Engineer: The site on this Bacteroidota adenosylmethionine decarboxylase mixes exposed aromatic rings with charged and polar groups, largely along beta strands. A nanobody has to cover the greasy parts without burying polar ones unpaired.

The target: MNYTPGLHVLAEISTDATHLLADYAPLRQFYAERIGAYGLQAVGEVFHPFEGGGFTGVICLTESHLAVHTWPEFGLLTFDVYLSNFRRVNDGKARHLLEDTLSFFKATRYTSHEVRR

The starting nanobody: QVQLVESGGGSVQAGGSLRLSCAASGYTPSIFATAWFRQAPGKGDERVAVIVRASGLTNYADSVKGRFTISQDNAKNTVYLQMNSLKPEDTALYYCASLNLEPGKDPSTNWGQGTQVTVSS

The predicted pose of the binder on its target:
């Protein structure tokens, strides 16, 4: 069986909707719904707010992870998702999670990069 | 830590141009993004422009889109704000801030002291 390297999607995202960068609770609920819709399974999560504003969030998945880091004063966040392709191809789900994230945060600009690993 | 020093402010007539510089020193590899802010008299701070160091991603406040350009010269650890078609409402103290990511530390922000821009009608 040939192993197909998983897809790691990384993005830097800018938004004017800075209130979405400050409180992780709406994002946590949003990702729970989207992860379920894609047939992925979360096995743990940490969302940690910073005293100066913003938060970091990491969701452990059975097929790897999703992470978000926000900085409200800069109107910026980073996003990354890595999904293994062991036993099934998950590339579309990784790309859809980026699209979902862009939509959730009302992104005005972004860059993205894909890495096989 | 990162130290930031702004320069290039001054007085200019409406329609004119200025270029601001934000020179960084200290542990500059920690800089993830740099932003320009301004504070006009009697108003709160406004984020005017932001640039992400590695990707070059930029974003602008609606009030300056098409007139201001943020750019960087990473070899000189300097970020610029080119301000064209200046208006009296652009009069403000302009200052830069760096978003810094360091191993083993929470994200931090370093602020410059600012440089005054005055636009006369």
């Amino acid at each position: 069986m040939n192993y197909t390297p998983g897809l790691h999607v990384l993005a830097e995202i800018s938004t004017d909707a800075t209130h979405l960068l400050a409180d992780y609770a709406p994002l946590r609920q949003f990702y729970a719904e989207r992860i379920g819709a894609y047939g992925l399974q979360a096995v743990g999560e940490v969302f940690h707010p910073f005293e100066g504003g913003g938060f970091t969030g990491v969701i452990c998945l059975t097929e790897s992870h999703l992470a978000v880091h926000t900085w409200p004063e800069f109107g910026l966040l980073t996003f990354d998702v890595y999904l293994s392709n062991f036993r099934r191809v998950n590339d579309g789900k990784a790309r859809h999670l980026l699209e979902d994230t862009l939509s959730f945060f009302k992104a005005t600009r972004y860059t993205s990069h894909e890495v096989r690993r | 830590q990162v130290q930031l020093v702004e320069s290039g402010g001054g007085s200019v007539q409406a329609g004119g141009s200025l270029r601001l510089s934000c020179a960084a020193s200290g542990y500059t590899p920690s800089i993830f993004a740099t932003a320009w802010f301004r504070q006009a008299p009697g108003k709160g701070d406004e984020r005017v422009a932001v640039i992400v160091r590695a990707s070059g991603l930029t974003n602008y406040a609606d009030s300056v889109k098409g007139r201001f350009t943020i750019s960087q010269d990473n070899a000189k650890n300097t970020v610029y704000l080119q301000m064209n078609s200046l208006k009296p409402e652009d009069t403000a103290l302009y200052y830069c801030a760096s978003l810094n990511l360091e191993p083993g530390k929470d994200p931090s922000t370093n602020w410059g002291q600012g440089t005054q821009v005055t636009v006369s009608s």

Numbering is sequential along each chain, with no antibody scheme. How do they meet?

Analyst: Every structure and binding outcome here is computed, not measured. Binder F32, A35, L99, L101, P107 and T109 cover target W71 and F74, while framework R47 hydrogen-bonds to the target backbone at E73 and F74. CDR2 lies against target E12, S14, L76 and T108 to T111, and CDR3 reaches target F50. The starting design is the current lead, and all mutations are in the binder.

Engineer: The first round makes S to Q at position 98 and L to Y at position 99. Is my colleague right that this binds more poorly?

Analyst: Yes, it is predicted to be far worse, with no reliable pose. In CDR3, S98 grazes target F74, and L99 packs against target W71 and F74. Larger side chains may crowd those rings.

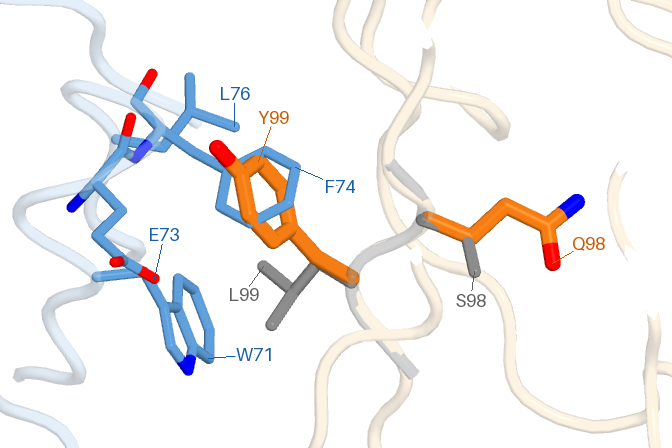
S98Q and L99Y laid onto the earlier pose near target W71, E73, F74 and L76, with old side chains gray, new ones orange and target residues blue. Each close-up shows one of several predicted models, with close polar atoms joined by dashes; the description keeps to bonds found in a majority of the models.

Engineer: Characterise the outcome of A to P at position 35 with S to T at position 98.

Analyst: Severely impaired binding is predicted, and the model cannot place the binder confidently. A35 in CDR1 rests on target F74. Proline removes a backbone hydrogen-bond donor and threonine adds a branch, so either could distort the surface meeting that ring.

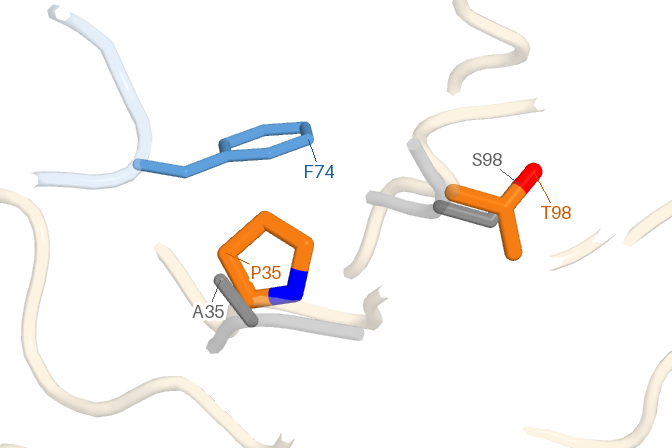
A35P and S98T beside target F74.

Engineer: Is S to M at position 98 with L to I at position 99 better, worse or the same?

Analyst: Far worse in the prediction, with no dependable pose. Both replacements are hydrophobic, so greasiness alone seems insufficient around target W71 and F74. Shape probably matters.

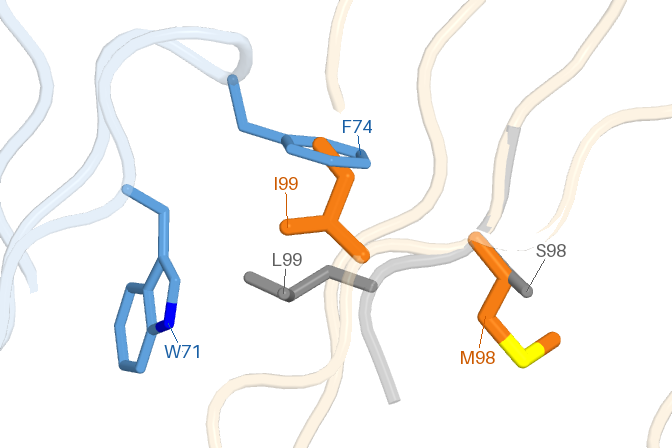
S98M and L99I laid onto the earlier pose near target W71 and F74.

Engineer: Does V to S at position 52 with S to P at position 55 reduce affinity?

Analyst: Yes, predicted affinity falls. In CDR2, S52 takes over S55's hydrogen bond to target E12 but gives up valine's packing on target L76. P55 touches target T111, which binder L57 releases. Binder V50 gains target F74, but R47 and N59 lose hydrogen bonds to target F74 and S14, so keeping E12 paired apparently does not compensate.

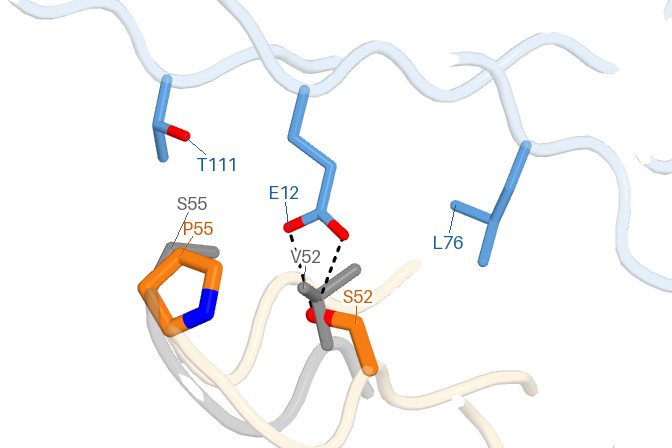
V52S and S55P near target E12, L76 and T111.

Engineer: If built, would A to L at position 35 with V to T at position 50 beat the current lead?

Analyst: Probably not; it is predicted to fall far short, without a convincing pose. Leucine may overfill the space against target F74, while threonine puts a hydroxyl where V50 meets the nonpolar target L76.

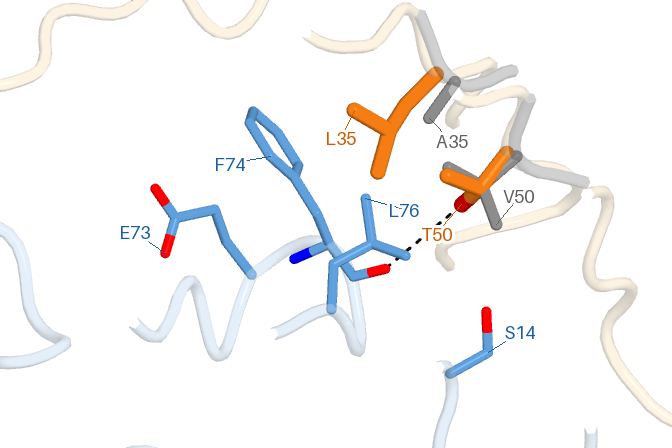
A35L and V50T near target S14, E73, F74 and L76.

Engineer: Where does L to I at position 57 with D to W at position 106 land?

Analyst: Far below the current lead in the predictions, with no trustworthy placement. L57 in CDR2 spans target E12, R109, Y110 and T111, and D106 in CDR3 touches target F50. Altered branching or added bulk could be responsible.

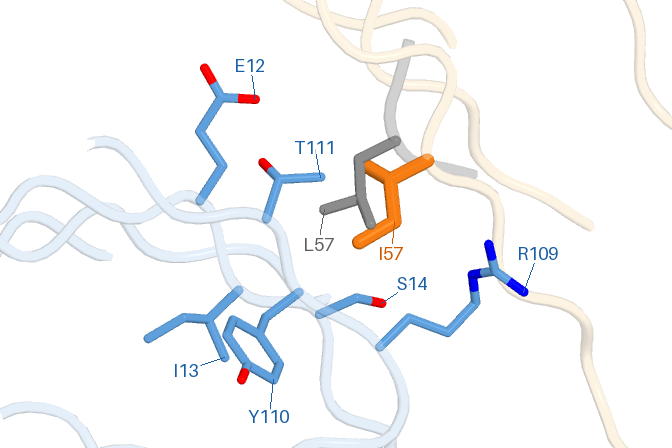
L57I near target E12, S14, R109, Y110 and T111.

Engineer: My colleague expects poorer binding from L to W at position 57 with D to P at position 106. Do you agree?

Analyst: Yes, the prediction is far worse, and no pose is credible. Tryptophan may be too large for leucine's place against the target strands, or proline may bend CDR3 away from target F50.

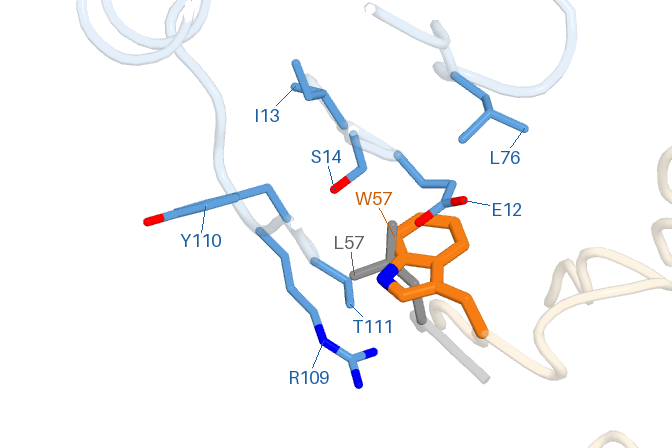
L57W near target E12, L76, R109, Y110 and T111.

Engineer: How would you characterise D to E at position 106 with P to H at position 107?

Analyst: Improved binding is predicted, and this becomes the current lead. E106 still touches target F50. H107 keeps proline's packing on target F50 and W71, adding hydrogen bonds to W71 and the target's G53 backbone. A ring that both packs and hydrogen-bonds plausibly suits this spot, though neither mutation is tested alone.

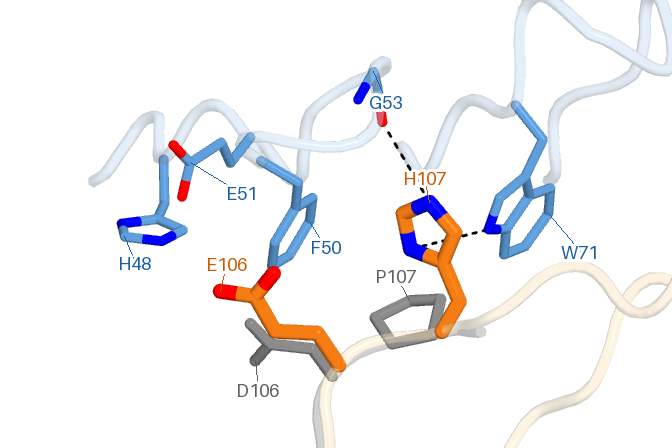
D106E and P107H near target F50, G53 and W71.

Engineer: Is V to A at position 52 with L to Y at position 99 better, worse or the same?

Analyst: Far worse, by prediction, with the placement unresolved. Alanine shortens the side chain covering target L76. Tyrosine at 99 has now twice accompanied a steep fall, which suggests a poor fit against target W71 and F74 without proving it.

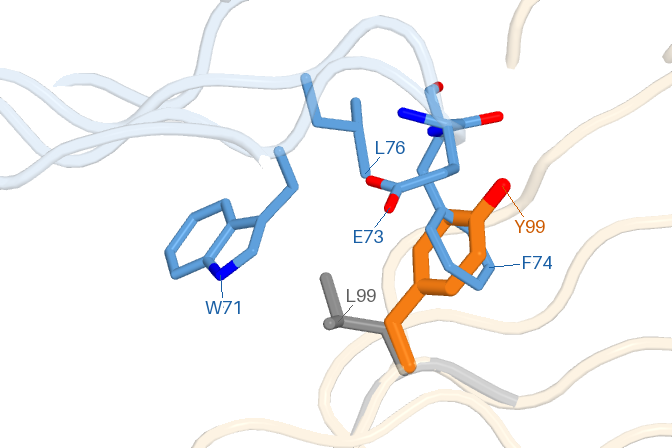
L99Y laid onto the earlier pose near target W71, E73, F74 and L76.

Engineer: Does S to A at position 55 with L to I at position 57 lower affinity?

Analyst: Yes, computed affinity drops sharply. A55 touches target E12 but cannot hydrogen-bond to it as serine does. I57 trades target R109 for I13 while keeping its other neighbours. Covering a carboxylate while removing its partner may be costly.

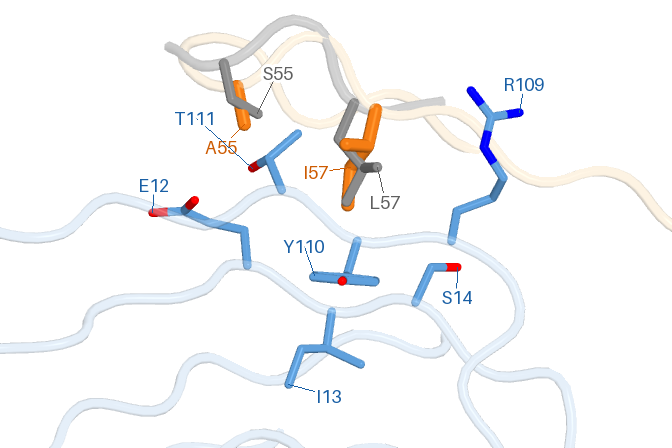
S55A and L57I near target E12, I13, R109, Y110 and T111.

Engineer: Would a design with T to S at position 34 and L to I at position 57 beat the current lead?

Analyst: Probably not; it is expected to fall far short. Position 34 in CDR1 only brushes target F74 either way. I57 loses target E12, and binder N59 loses its hydrogen bond to target S14, although binder V50 gains F74. Isoleucine at 57 recurs in three steep falls, so its branch near the backbone is suspect.

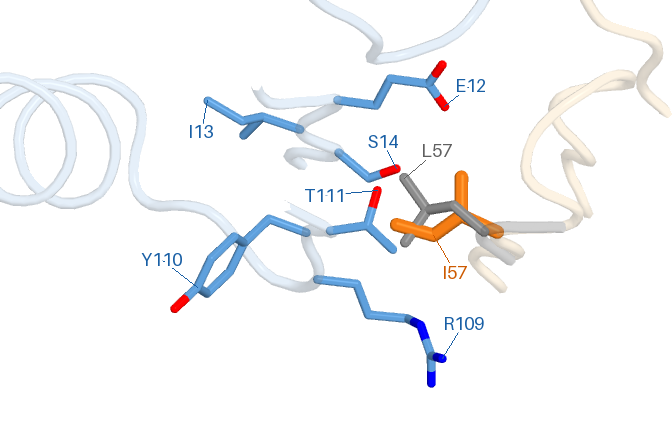
L57I near target E12, S14, R109, Y110 and T111.

Engineer: Where does A to F at position 33 with N to S at position 59 land?

Analyst: Far below, in the model, which finds no convincing arrangement. A33 in CDR1 lightly touches target F74 and L76, where a ring may not fit. Serine may also be too short to reproduce N59's hydrogen bonds to target S14 and T108.

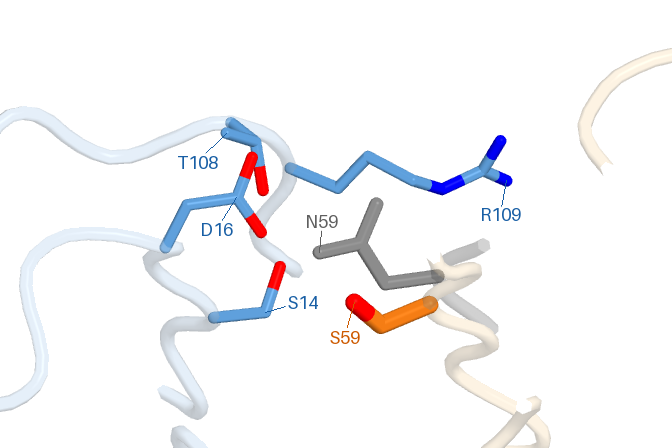
N59S near target S14, D16, T108 and R109.

Engineer: My colleague thinks F to A at position 32 with V to I at position 50 weakens binding. Is that so?

Analyst: Yes, weaker binding is predicted. F32 packs on target W71 and T78, and V50 on target L76, but neither replacement holds a lasting contact, and the binder shifts. Losing the ring may remove a support, or isoleucine may push the surfaces apart.

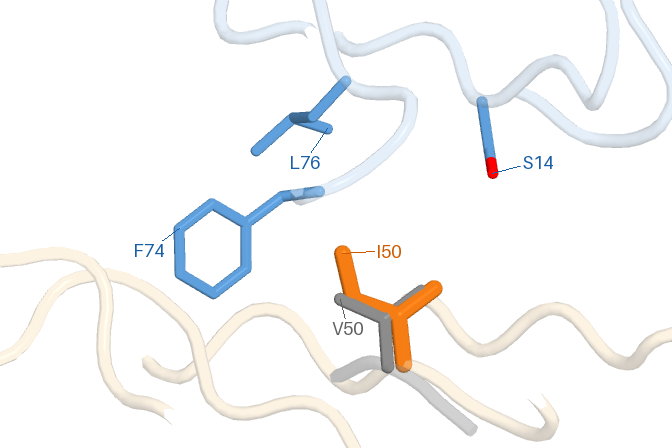
V50I near target S14, F74 and L76.

Engineer: Characterise T to D at position 58 with E to Q at position 106.

Analyst: Predicted binding improves, making this the current lead. T58 only grazes target R109 in the preceding design, whereas D58 forms a salt bridge and a backbone hydrogen bond with it. Q106 touches target F50 as before, so the new charge pair is the likelier cause.

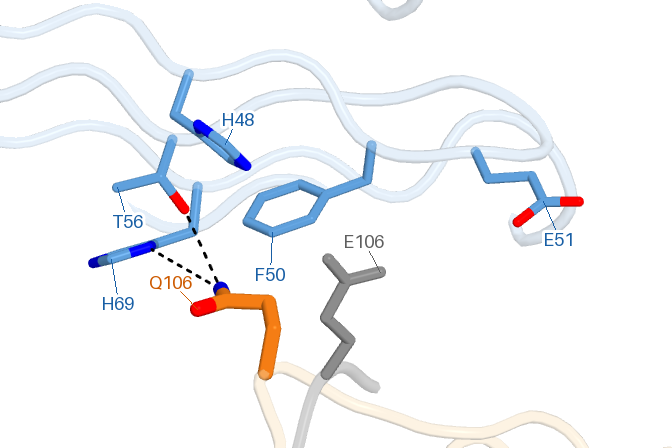
E106Q near target H48, F50 and E51.

Engineer: Is F to Y at position 32 with L to Y at position 57 better, worse or the same?

Analyst: Worse, as computed. Y57 keeps leucine's neighbours, adds target L76, and hydrogen-bonds to target S14 and the R109 backbone. But Y32 keeps only target W71, losing E12 and T78. Binder V50 leaves L76, and N59 loses its bond to target T108. The new contacts seem to come at the expense of existing ones.

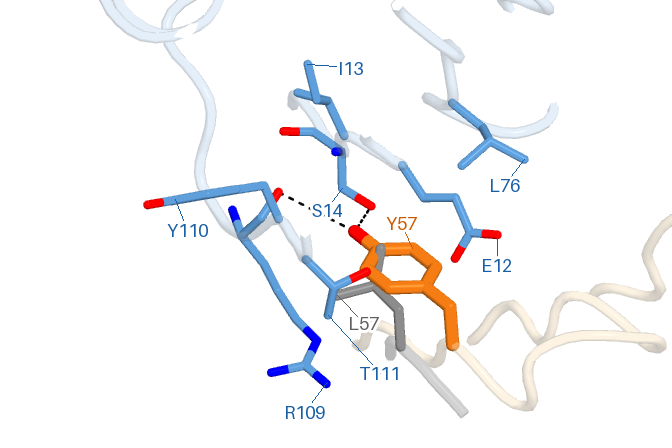
L57Y near target E12, S14, L76, R109 and Y110.

Engineer: Does E to I at position 102 with Q to E at position 106 reduce affinity?

Analyst: No, predicted affinity is about steady, and the current lead stays. Position 102 in CDR3 has no persistent target contact either way, and E106 still meets target F50. Charge at 106 appears unimportant, which supports D58 as the source of the earlier gain.

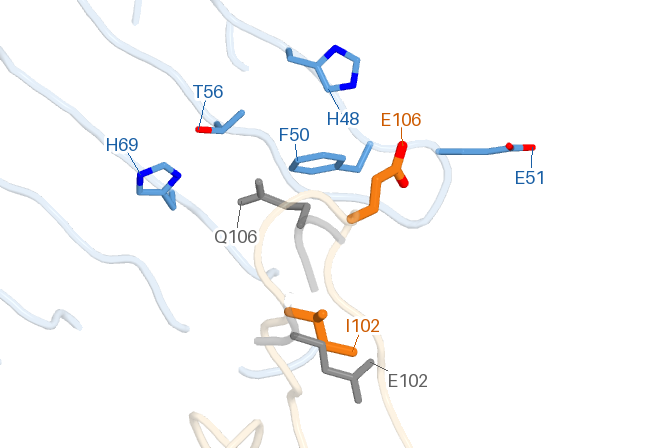
E102I and Q106E, with target H48, F50 and E51.

Engineer: If built, would A to I at position 33 with D to T at position 58 beat the current lead?

Analyst: Probably not; the prediction is far worse, with no reliable pose. Threonine forfeits the salt bridge to target R109, but earlier designs dock with it. That points toward crowding by I33 near target F74 and L76.

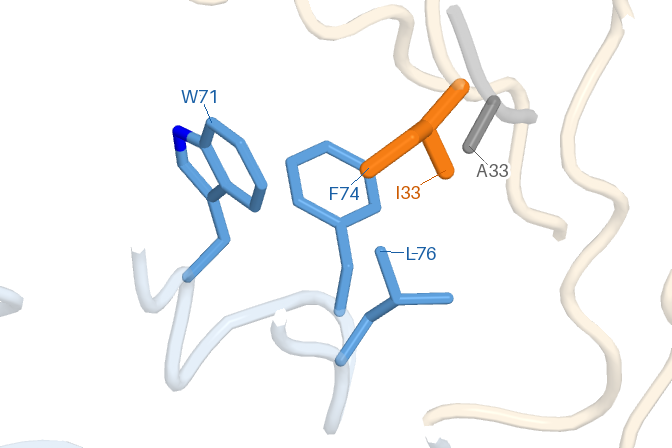
A33I near target W71, F74 and L76.

Engineer: Where does P to S at position 103 with Q to G at position 106 land?

Analyst: About on par in the predictions, so the current lead stands. Position 103 makes no stable target contact before or after. Glycine gives up the packing on target F50, suggesting that this contact from 106 contributes little.

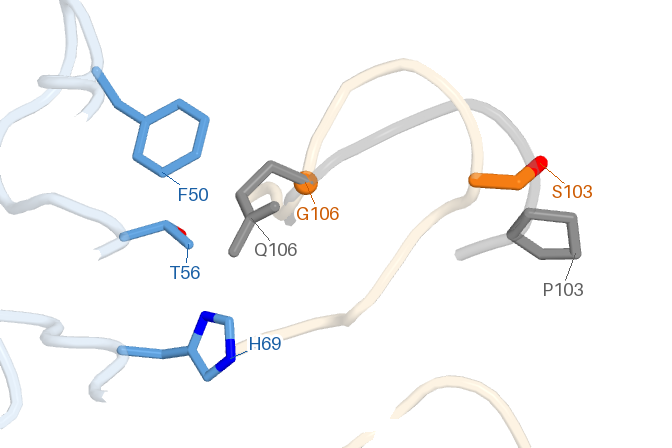
P103S and Q106G, with target F50, T56 and H69.

Engineer: Is my colleague right to expect poorer binding from L to Q at position 57 with N to Q at position 59?

Analyst: Yes, it is predicted to be far worse. Q57 hydrogen-bonds to target S14 and T111 but stops packing on E12 and T111. Q59 keeps the bond to target T108, swaps the S14 bond for one to D16, and leaves R109. Binder F32 gains target L76, but V50 loses it, and R47 loses its bond to the target F74 backbone. The added polar contacts apparently cannot replace the original fit.

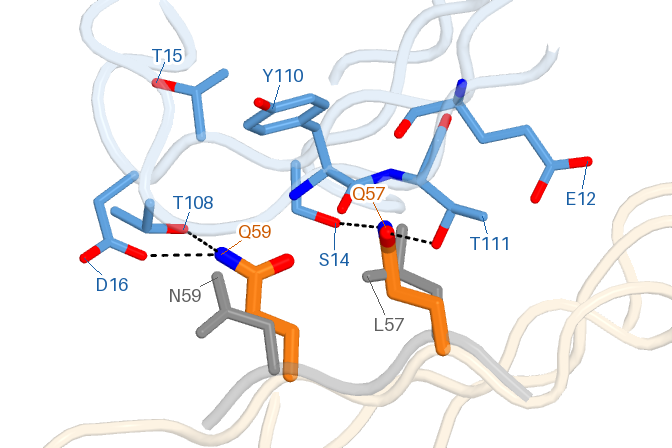
L57Q and N59Q near target E12, S14, D16, T108 and T111.

Engineer: Which design is best overall?

Analyst: The one carrying T to D at position 58, D to Q at position 106 and P to H at position 107. It is predicted to bind better than the start, with moderate confidence in its interface.

Its sequence: QVQLVESGGGSVQAGGSLRLSCAASGYTPSIFATAWFRQAPGKGDERVAVIVRASGLDNYADSVKGRFTISQDNAKNTVYLQMNSLKPEDTALYYCASLNLEPGKQHSTNWGQGTQVTVSS

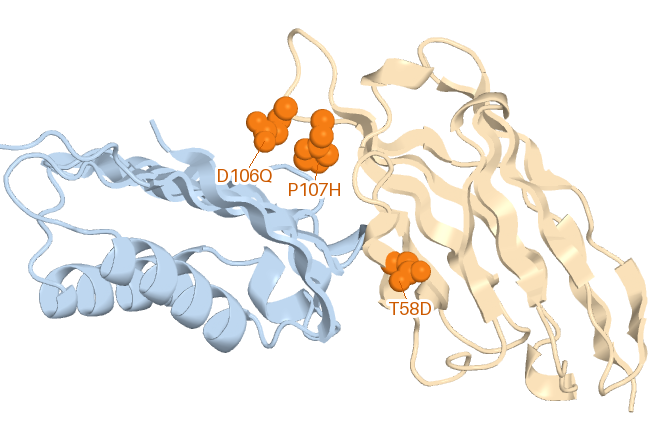
The whole final complex, target pale blue and binder pale orange, with side chains differing from the start as orange spheres.

Engineer: What does this target want from a binder?

Analyst: The predictions favor closely fitted nonpolar cover for target W71, F74 and L76, supplied by binder F32, A35, V50, V52 and L99, with small residues at 33 and 98. They favor leucine at 57 across the target strands, and hydrogen bonds from binder R47, S55 and N59. The gains come with an acid at 58 facing target R109 and a histidine at 107 that packs on target F50 and W71 while hydrogen-bonding to W71.

Binder positions 102, 103 and 106 tolerate some change. The predictions disfavor extra bulk around target F74, replacing L57, and trading established packing for new hydrogen bonds. Since the mutations come in pairs, each single-position preference remains an inference.